# Reshaping a Nanobody Interface on a Fibronectin Type III Domain

The surface covered here is mostly β-strand, with loops at its margin. It mixes greasy side chains with charged and polar ones, and its strands also offer backbone hydrogen-bonding groups. It belongs to a fibronectin type-III domain-containing protein from Euteleosteomorpha, a large group of bony fishes. The binder is a nanobody, a single antibody domain that reaches its target mainly through three loops, CDR1 to CDR3.

Target sequence: MTTLNVKWEPADGKVKEYKVFYVPAADGAAEAMETVAATATTTVLNGLLPDTLYTVSLVPVYEVGDGQKQSENGKTSKTG

Starting nanobody sequence: EVQLVESGGGLVQAGGSLRLSCVASGINVRNNNLAWYRQPPGNERDWVATIHSRLVLEADSVKGRFTVSRDNAKNTLYLQMNSLEPEDTATYYCWDHNNKIWGQGTLVTVSS

Modelled complex:
């Protein structure tokens, strides 16, 4: 199992928390989600399949609702 | 025409640092989905990190040691590599996903 490191610039405004979504890009599987503190600008996604392309999305959460989603692809390392 | 030109590679001792540059032309680094890859000798090209908008993703193998950034005014993508290890020895390539274009690569050799 492998990991991905996610970093982001703080979103504008008063963020309550961030939602981080991730899913293998090819399979149409249900997205997994982590919530991280408003002060965070990084997190590590654990337990990922090796050598696999993931779509990772970041959503800032405000008191009034979710902000704009930003998504990107990253590929986990191979074993060996 | 889109071009990416890497530089900054060289020989460095384990534990050392290097900063790689990728100067772009024909695109704006602010807008494009850009990445660093590396190809260790005799191996496949491996993804290192991607930057797009405000989001950065990094491979597990470089967690906490490498930082990708960009300078929009100089139209340049950077890879700051710290705490280098011999397994980081590779040719490092800049990749523009939007145009499917590689740079020529810059060699990094980390000695023990």
């Amino acid at each position: 199992m492998t990991t991905l490191n996610v970093k982001w610039e703080p979103a504008d405004g008063k963020v309550k928390e961030y939602k981080v979504f991730y899913v293998p890009a090819a399979d149409g599987a249900a997205e997994a989600m982590e919530t991280v503190a408003a002060t965070a600008t990084t997190t590590v996604l654990n337990g990922l399949l090796p050598d696999t392309l993931y779509t990772v999305s970041l959503v800032p959460v405000y008191e009034v609702g979710d902000g704009q989603k930003q998504s990107e692809n990253g590929k986990t390392s191979k074993t060996g | 025409e889109v071009q990416l030109v890497e530089s900054g590679g060289g020989l460095v001792q384990a534990g050392g640092s290097l900063r790689l540059s990728c100067v772009a032309s024909g695109i704006n680094v602010r807008n494009n989905n850009l990445a660093w890859y590396r190809q260790p000798p005799g191996n496949e090209r491996d993804w290192v990190a991607t930057i797009h908008s405000r989001l950065v993703l990094e491979a597990d193998s470089v967690k906490g040691r490498f930082t990708v950034s960009r300078d929009n005014a100089k139209n340049t993508l950077y890879l700051q590599m710290n705490s280098l290890e011999p397994e980081d020895t590779a040719t490092y390539y800049c990749w523009d996903h939007n145009n499917k274009i590689w740079g020529q690569g810059t060699l990094v050799t980390v000695s023990s």

Residues are numbered sequentially along each chain. In the starting model, the nanobody's CDR2 lies along target strand residues Asn5 to Lys7 and Gln70 to Asn73, and reaches loop residues Glu9, Pro10 and Asp12. CDR1 adds Asn33, which hydrogen-bonds to target Glu72, and the framework adds Trp47, which packs on Leu4, Gly74 and Lys75.

Everything below is computed, structures and outcomes alike: each verdict rests on how a structure prediction model scores the interface, not on a laboratory measurement. Each design is compared with the parent, the best design so far, and replaces it only if predicted to be better.

## Leu55Ile

Leu55Ile, in CDR2, is predicted to be strongly deleterious, so the parent stays as it is. In the parent, Leu55 packs on target Ser71 and Glu72. With isoleucine the model no longer settles on a placement, so there are no new contacts to compare. Both side chains are greasy and equal in size, so the difference probably lies in shape: isoleucine branches closer to the backbone.

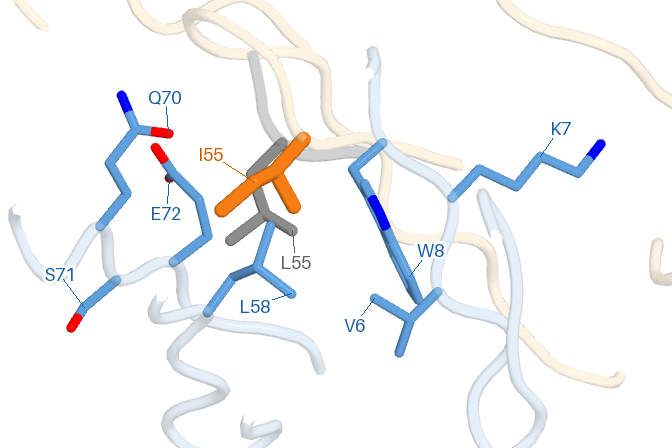
Leu55Ile near target Trp8, Gln70, Ser71 and Glu72, with the old side chain in gray, the new one in orange and target residues in blue. Only one of the repeated predictions is pictured each time, with dashes for its possible hydrogen bonds; the description keeps to bonds found in a majority of the models.

## Leu55Ile with Glu58Asp

This design pairs Leu55Ile with Glu58Asp, also in CDR2. The pair is predicted to be strongly deleterious and is not kept. Parent Glu58 forms a salt bridge with target Lys7 and hydrogen bonds with Asn5. The model finds no reliable pose for the double mutant. Since Leu55Ile alone fares as badly, the cost of shortening the acid by one carbon remains unknown.

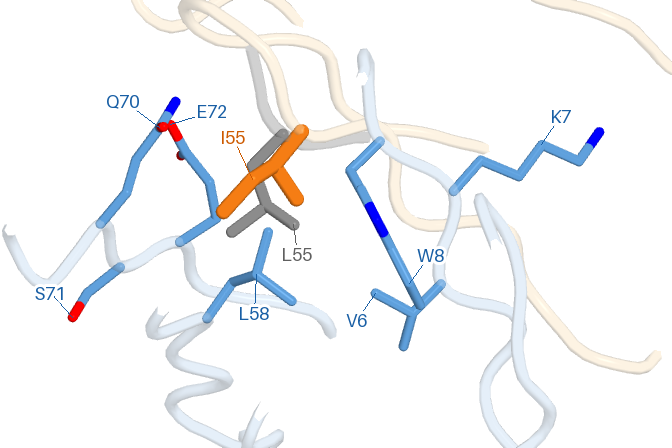
Leu55Ile, from the design that also carries Glu58Asp, near target Lys7, Ser71 and Glu72.

## Arg54Tyr

Arg54Tyr, in CDR2, is predicted to be deleterious, and the parent is retained. Arg54 is busy in the parent: its side chain forms a salt bridge with target Asp12 and hydrogen-bonds to the backbone of Pro10, while its own backbone pairs with that of Glu9. The tyrosine version has no dependable pose. A likely reason is charge, since tyrosine cannot replace arginine's positive charge beside acidic Asp12.

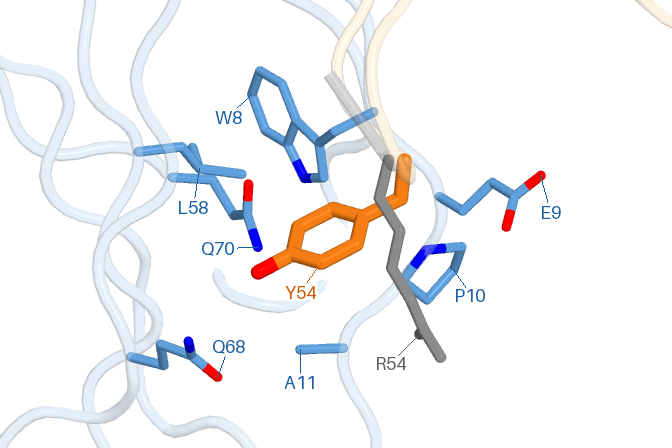
Arg54Tyr near target Glu9, Pro10, Ala11 and Gln70.

## His52Tyr

His52Tyr, in CDR2, is predicted to be neutral, and the parent carries on unchanged. His52 packs on target Glu72. Tyr52 does the same, and its backbone adds a hydrogen bond to Glu72. One aromatic ring replaces another here, which may be why so little changes; the extra bond brings no predicted gain.

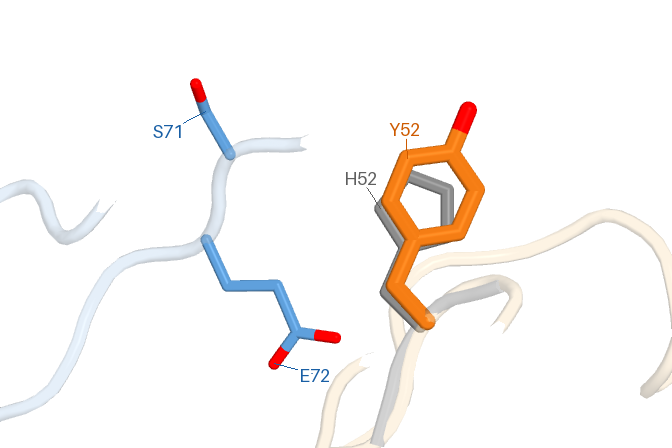
His52Tyr beside target Ser71 and Glu72.

## Ser53Gly with Glu58Pro

Ser53Gly and Glu58Pro, both in CDR2, are predicted to be strongly deleterious together, and neither is carried forward. In the parent, Ser53 hydrogen-bonds to target Gln70, while Glu58 holds Asn5 and Lys7. The model cannot place the new residues with confidence. Proline has neither a negative charge for Lys7 nor a backbone N–H, a plausible source of trouble, but the pair does not show how the loss divides.

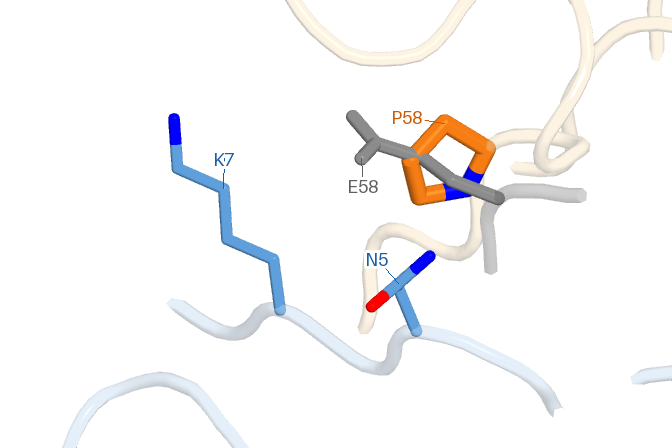
Glu58Pro, from the design that also carries Ser53Gly, near target Asn5 and Lys7.

## Asn32Glu with Val56Ile

Asn32Glu, in CDR1, and Val56Ile, in CDR2, are together predicted to be beneficial, so both enter the parent. The contacts do not explain why. Residue 32 has no steady contact with the target before or after, and residue 56 packs on target Lys7 and pairs with its backbone in both versions. The gain belongs to the pair, as neither change is tested alone.

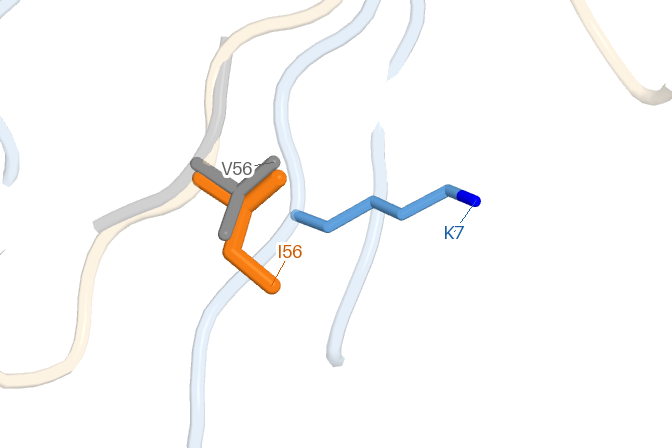
Val56Ile, from the design that also carries Asn32Glu, beside target Lys7.

## Arg54Gln with Leu57Met

Arg54Gln and Leu57Met, both in CDR2, are predicted to be strongly deleterious as a pair, leaving the parent as it was. Arg54 has the contacts already described, and Leu57 packs on target Val6, Val56, Glu72 and Asn73. No trustworthy pose emerges for the new side chains. Glutamine is polar but uncharged, so it cannot keep the salt bridge with Asp12; how much Leu57Met adds cannot be told.

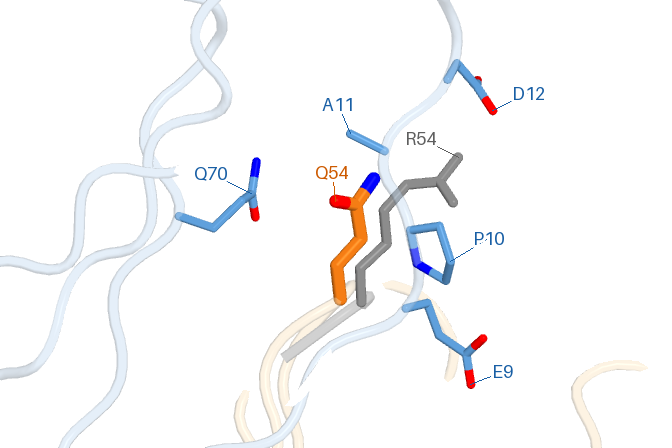
Arg54Gln, from the design that also carries Leu57Met, near target Glu9, Pro10 and Asp12.

## His52Glu

His52Glu is predicted to be deleterious, and histidine stays in the parent. There, His52 packs on and hydrogen-bonds to target Glu72. Glu52 still packs on that residue and gains a hydrogen bond from its backbone, but it also brings one negative charge close to another. That repulsion probably outweighs the retained contacts.

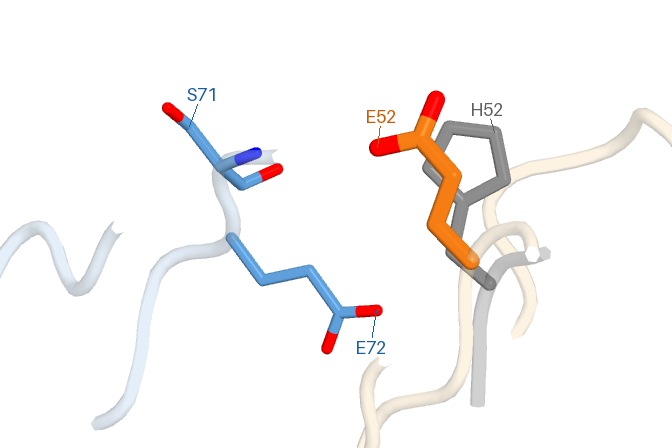
His52Glu beside target Ser71 and Glu72.

## Leu55Asn with Leu57Ile

Leu55Asn and Leu57Ile, in CDR2, are predicted to be strongly deleterious together, and the parent does not change. The two leucines share target Glu72; Leu55 also packs on Ser71, and Leu57 on Val6, Val56 and Asn73. The model loses its confident placement of both. Asparagine gives up greasy surface at 55, which may contribute, but the two effects cannot be separated.

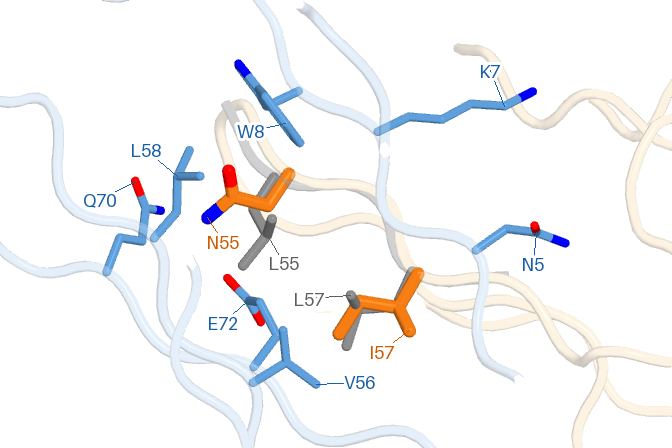
Leu57Ile and Leu55Asn near target Trp8, Val56, Leu58 and Glu72.

## Ile56Tyr

Ile56Tyr, in CDR2, is predicted to be deleterious, so isoleucine remains. Tyr56 keeps the packing on target Lys7 and the backbone pairing with it, then adds packing and a hydrogen bond to Glu9. Ala59 of the nanobody also gains a backbone hydrogen bond to Asn5. More contacts thus accompany a worse prediction. The bulk of the ring may carry a cost that this contact list does not reveal.

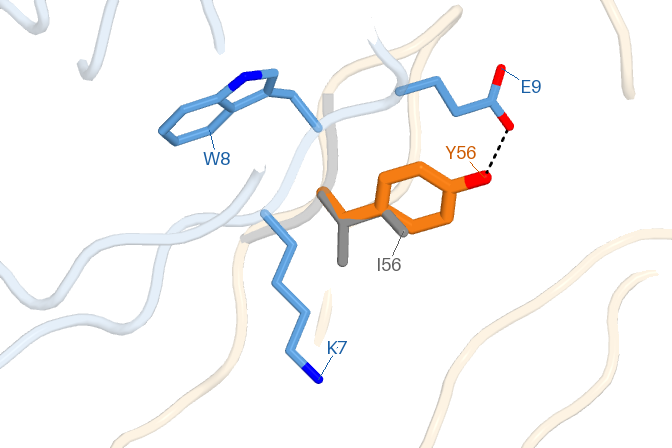
Ile56Tyr near target Lys7, Trp8 and Glu9.

## His52Gly

His52Gly is predicted to be beneficial and joins the parent. The histidine's packing and hydrogen bond to target Glu72 give way to only a slight touch from Gly52. Nearby, the side chain of Thr50 gains a hydrogen bond to the backbone of Asn73. Removing the side chain may leave room for that new contact, so what is lost at 52 seems dispensable.

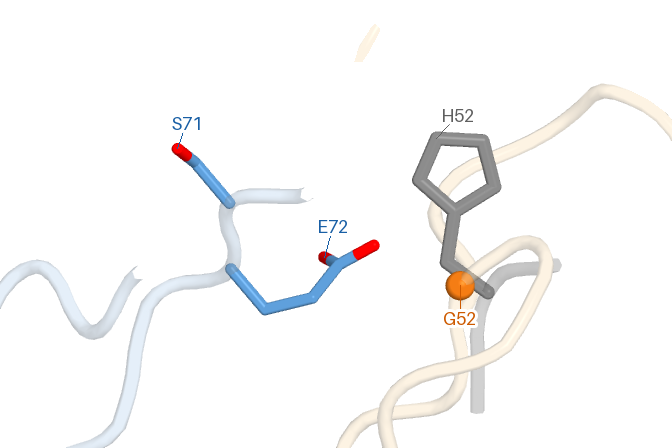
His52Gly beside target Ser71 and Glu72.

## Asn33Ser

Asn33Ser, in CDR1, is predicted to be strongly beneficial and is carried forward. In the current parent, Asn33 packs on target Glu72 without a hydrogen bond; Ser33 forms one. Elsewhere, Ile56 loses its packing on Lys7 but keeps the backbone pairing. A small hydroxyl group probably suits the acidic Glu72 better here than the larger amide, though one hydrogen bond may not account for so large a gain.

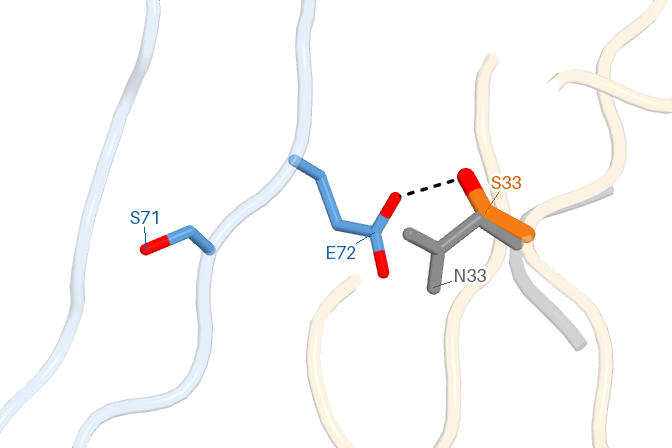
Asn33Ser beside target Ser71 and Glu72.

## Leu57Gln

Leu57Gln, in CDR2, is predicted to be strongly deleterious, and leucine is kept. Leu57 packs on target Val6, Val56, Glu72 and Asn73. With glutamine, the model offers no firm pose. Glutamine is close to leucine in size but polar, so it is probably a poor match for the two valines.

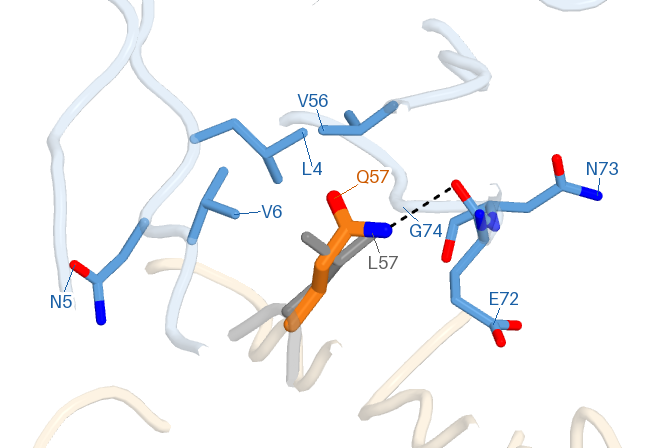
Leu57Gln near target Val6, Val56, Glu72 and Asn73.

## Leu55Asp

Leu55Asp is predicted to be strongly deleterious, and the parent stands. Asp55 packs on target Trp8 and Glu72, losing Ser71. Ser53 gains a hydrogen bond to Gln70, but Thr50 no longer packs on Glu72, nor Arg54 on Glu9. The likeliest problem is charge: an acid replaces a greasy side chain close to acidic Glu72.

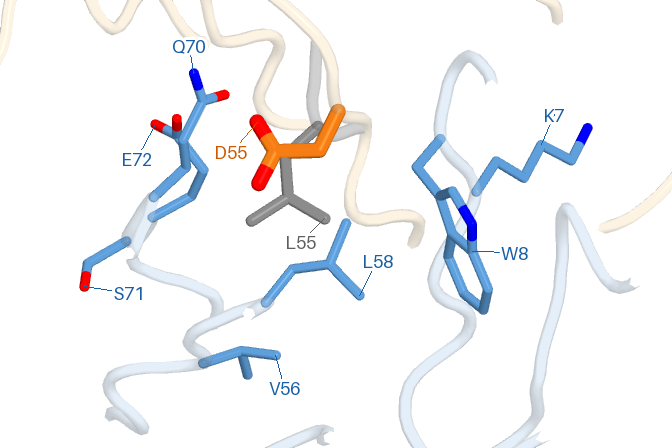
Leu55Asp near target Trp8, Gln70, Ser71 and Glu72.

## Ile56Val with Leu57Phe

Ile56Val, which restores the starting residue, and Leu57Phe are predicted to be strongly deleterious together; neither is adopted. Parent Ile56 pairs with the backbone of target Lys7, and Leu57 packs on Val6, Val56, Glu72 and Asn73. The pose becomes unreliable at both positions. Phenylalanine is greasy but larger than leucine, so it may not fit, although this pair alone cannot assign the loss.

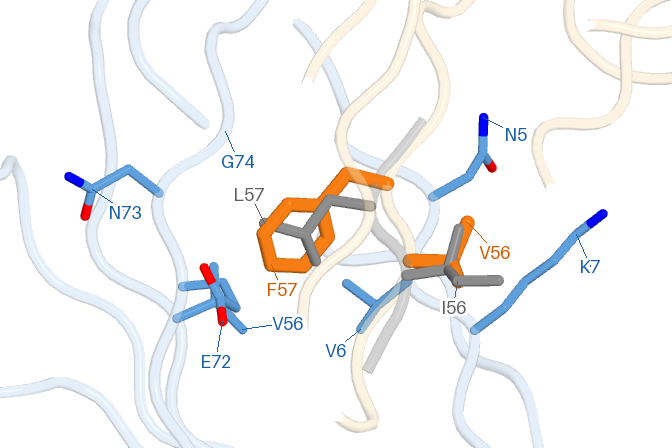
Leu57Phe and Ile56Val near target Lys7, Val6, Val56 and Glu72.

## Ser53Thr

Ser53Thr, in CDR2, is predicted to be neutral, and serine stays. Both residues make only marginal contact with target Glu9, Gln70 and Glu72. Threonine keeps the hydroxyl and adds one methyl group, a small change at a place where little depends on the side chain.

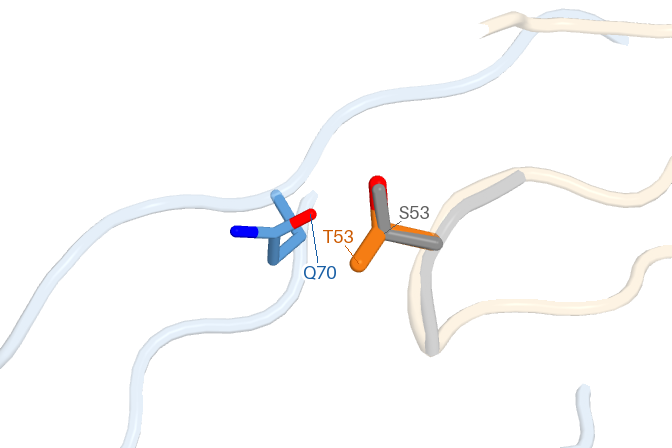
Ser53Thr near target Gln70.

## Leu57Phe

Leu57Phe, now without a partner, is predicted to be strongly deleterious, and the parent is again unchanged. Leucine's packing on target Val6, Val56, Glu72 and Asn73 is replaced by no pose the model trusts. This substitution is therefore enough to cause a large loss by itself, and the effect of Ile56Val stays unresolved. Greasiness alone does not satisfy this site; size or shape probably matters too.

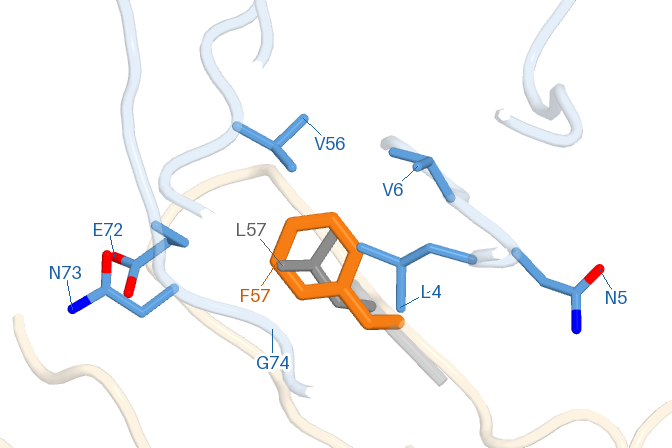
Leu57Phe near target Val6, Val56, Glu72 and Asn73.

## Leu55Gln with Glu58Gln

Leu55Gln and Glu58Gln, in CDR2, are predicted to be strongly deleterious together, so the parent persists. Gln55 packs on target Val6 and Glu72, and its side chain hydrogen-bonds to the backbone of Gln70. Gln58 keeps its backbone bonds to Asn5 but loses the packing and salt bridge with Lys7, as expected of an uncharged residue. Arg54 trades packing on Glu9 for Gln70. The share of each substitution is unknown.

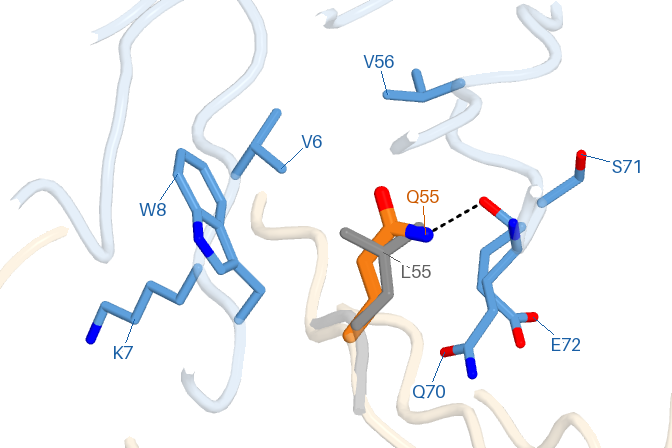
Leu55Gln, from the design that also carries Glu58Gln, near target Val6, Gln70, Ser71 and Glu72.

## Leu57Pro

Leu57Pro is predicted to be strongly deleterious and is not kept. Pro57 packs only on target Glu72, losing Val6, Val56 and Asn73. The disturbance spreads: Arg54 loses its salt bridge with Asp12, and Glu58 loses a backbone hydrogen bond to Asn5. New packing by Arg54 on Ala11, and by Leu55 on Val56 and Ser57, does not compensate. Proline's rigid ring probably disrupts the local backbone.

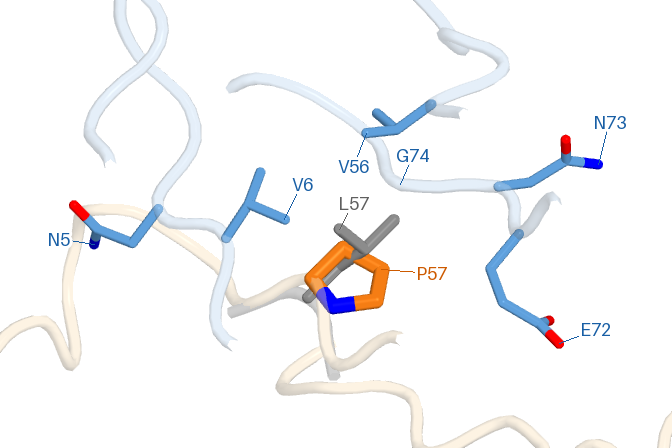
Leu57Pro near target Val6, Val56, Glu72 and Asn73.

## The final design

The best design carries Asn32Glu, Asn33Ser, His52Gly and Val56Ile, and is predicted to be far better than the start.

Final nanobody sequence: EVQLVESGGGLVQAGGSLRLSCVASGINVRNESLAWYRQPPGNERDWVATIGSRLILEADSVKGRFTVSRDNAKNTLYLQMNSLEPEDTATYYCWDHNNKIWGQGTLVTVSS

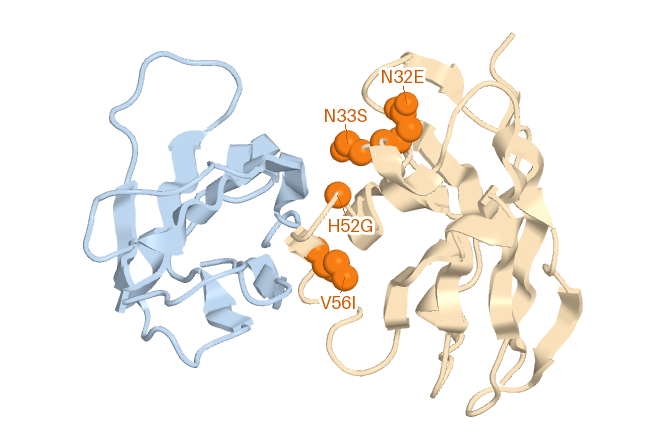
The whole final complex, with the target in pale blue, the nanobody in pale orange and the side chains that differ from the start as orange spheres.

## What this target wants from a binder

The predictions favor a CDR2 built around two leucines. Leu57 meets target Val6 and Val56, and glutamine, phenylalanine and proline each fail there alone. Leu55 sits by Ser71 and Glu72, where even isoleucine fails and aspartate adds like charge.

Beside them, position 54 favors a positively charged arginine for Asp12. Position 58 appears to want a glutamate for Lys7, but every change there came with another, so that remains tentative. At 56, isoleucine is favored over tyrosine; its edge over valine is unproven, because it arrived with Asn32Glu.

Around target Glu72, the predictions favor small residues: serine at 33 and glycine at 52, where tyrosine is tolerated but glutamate is not. Position 53 accepts serine or threonine alike. The things to avoid are acids placed against Glu72, polar or misshapen replacements for the leucines, and proline within the CDR2 stretch that pairs with the target's backbone. Extra contacts are no guarantee of a better prediction, as Ile56Tyr shows.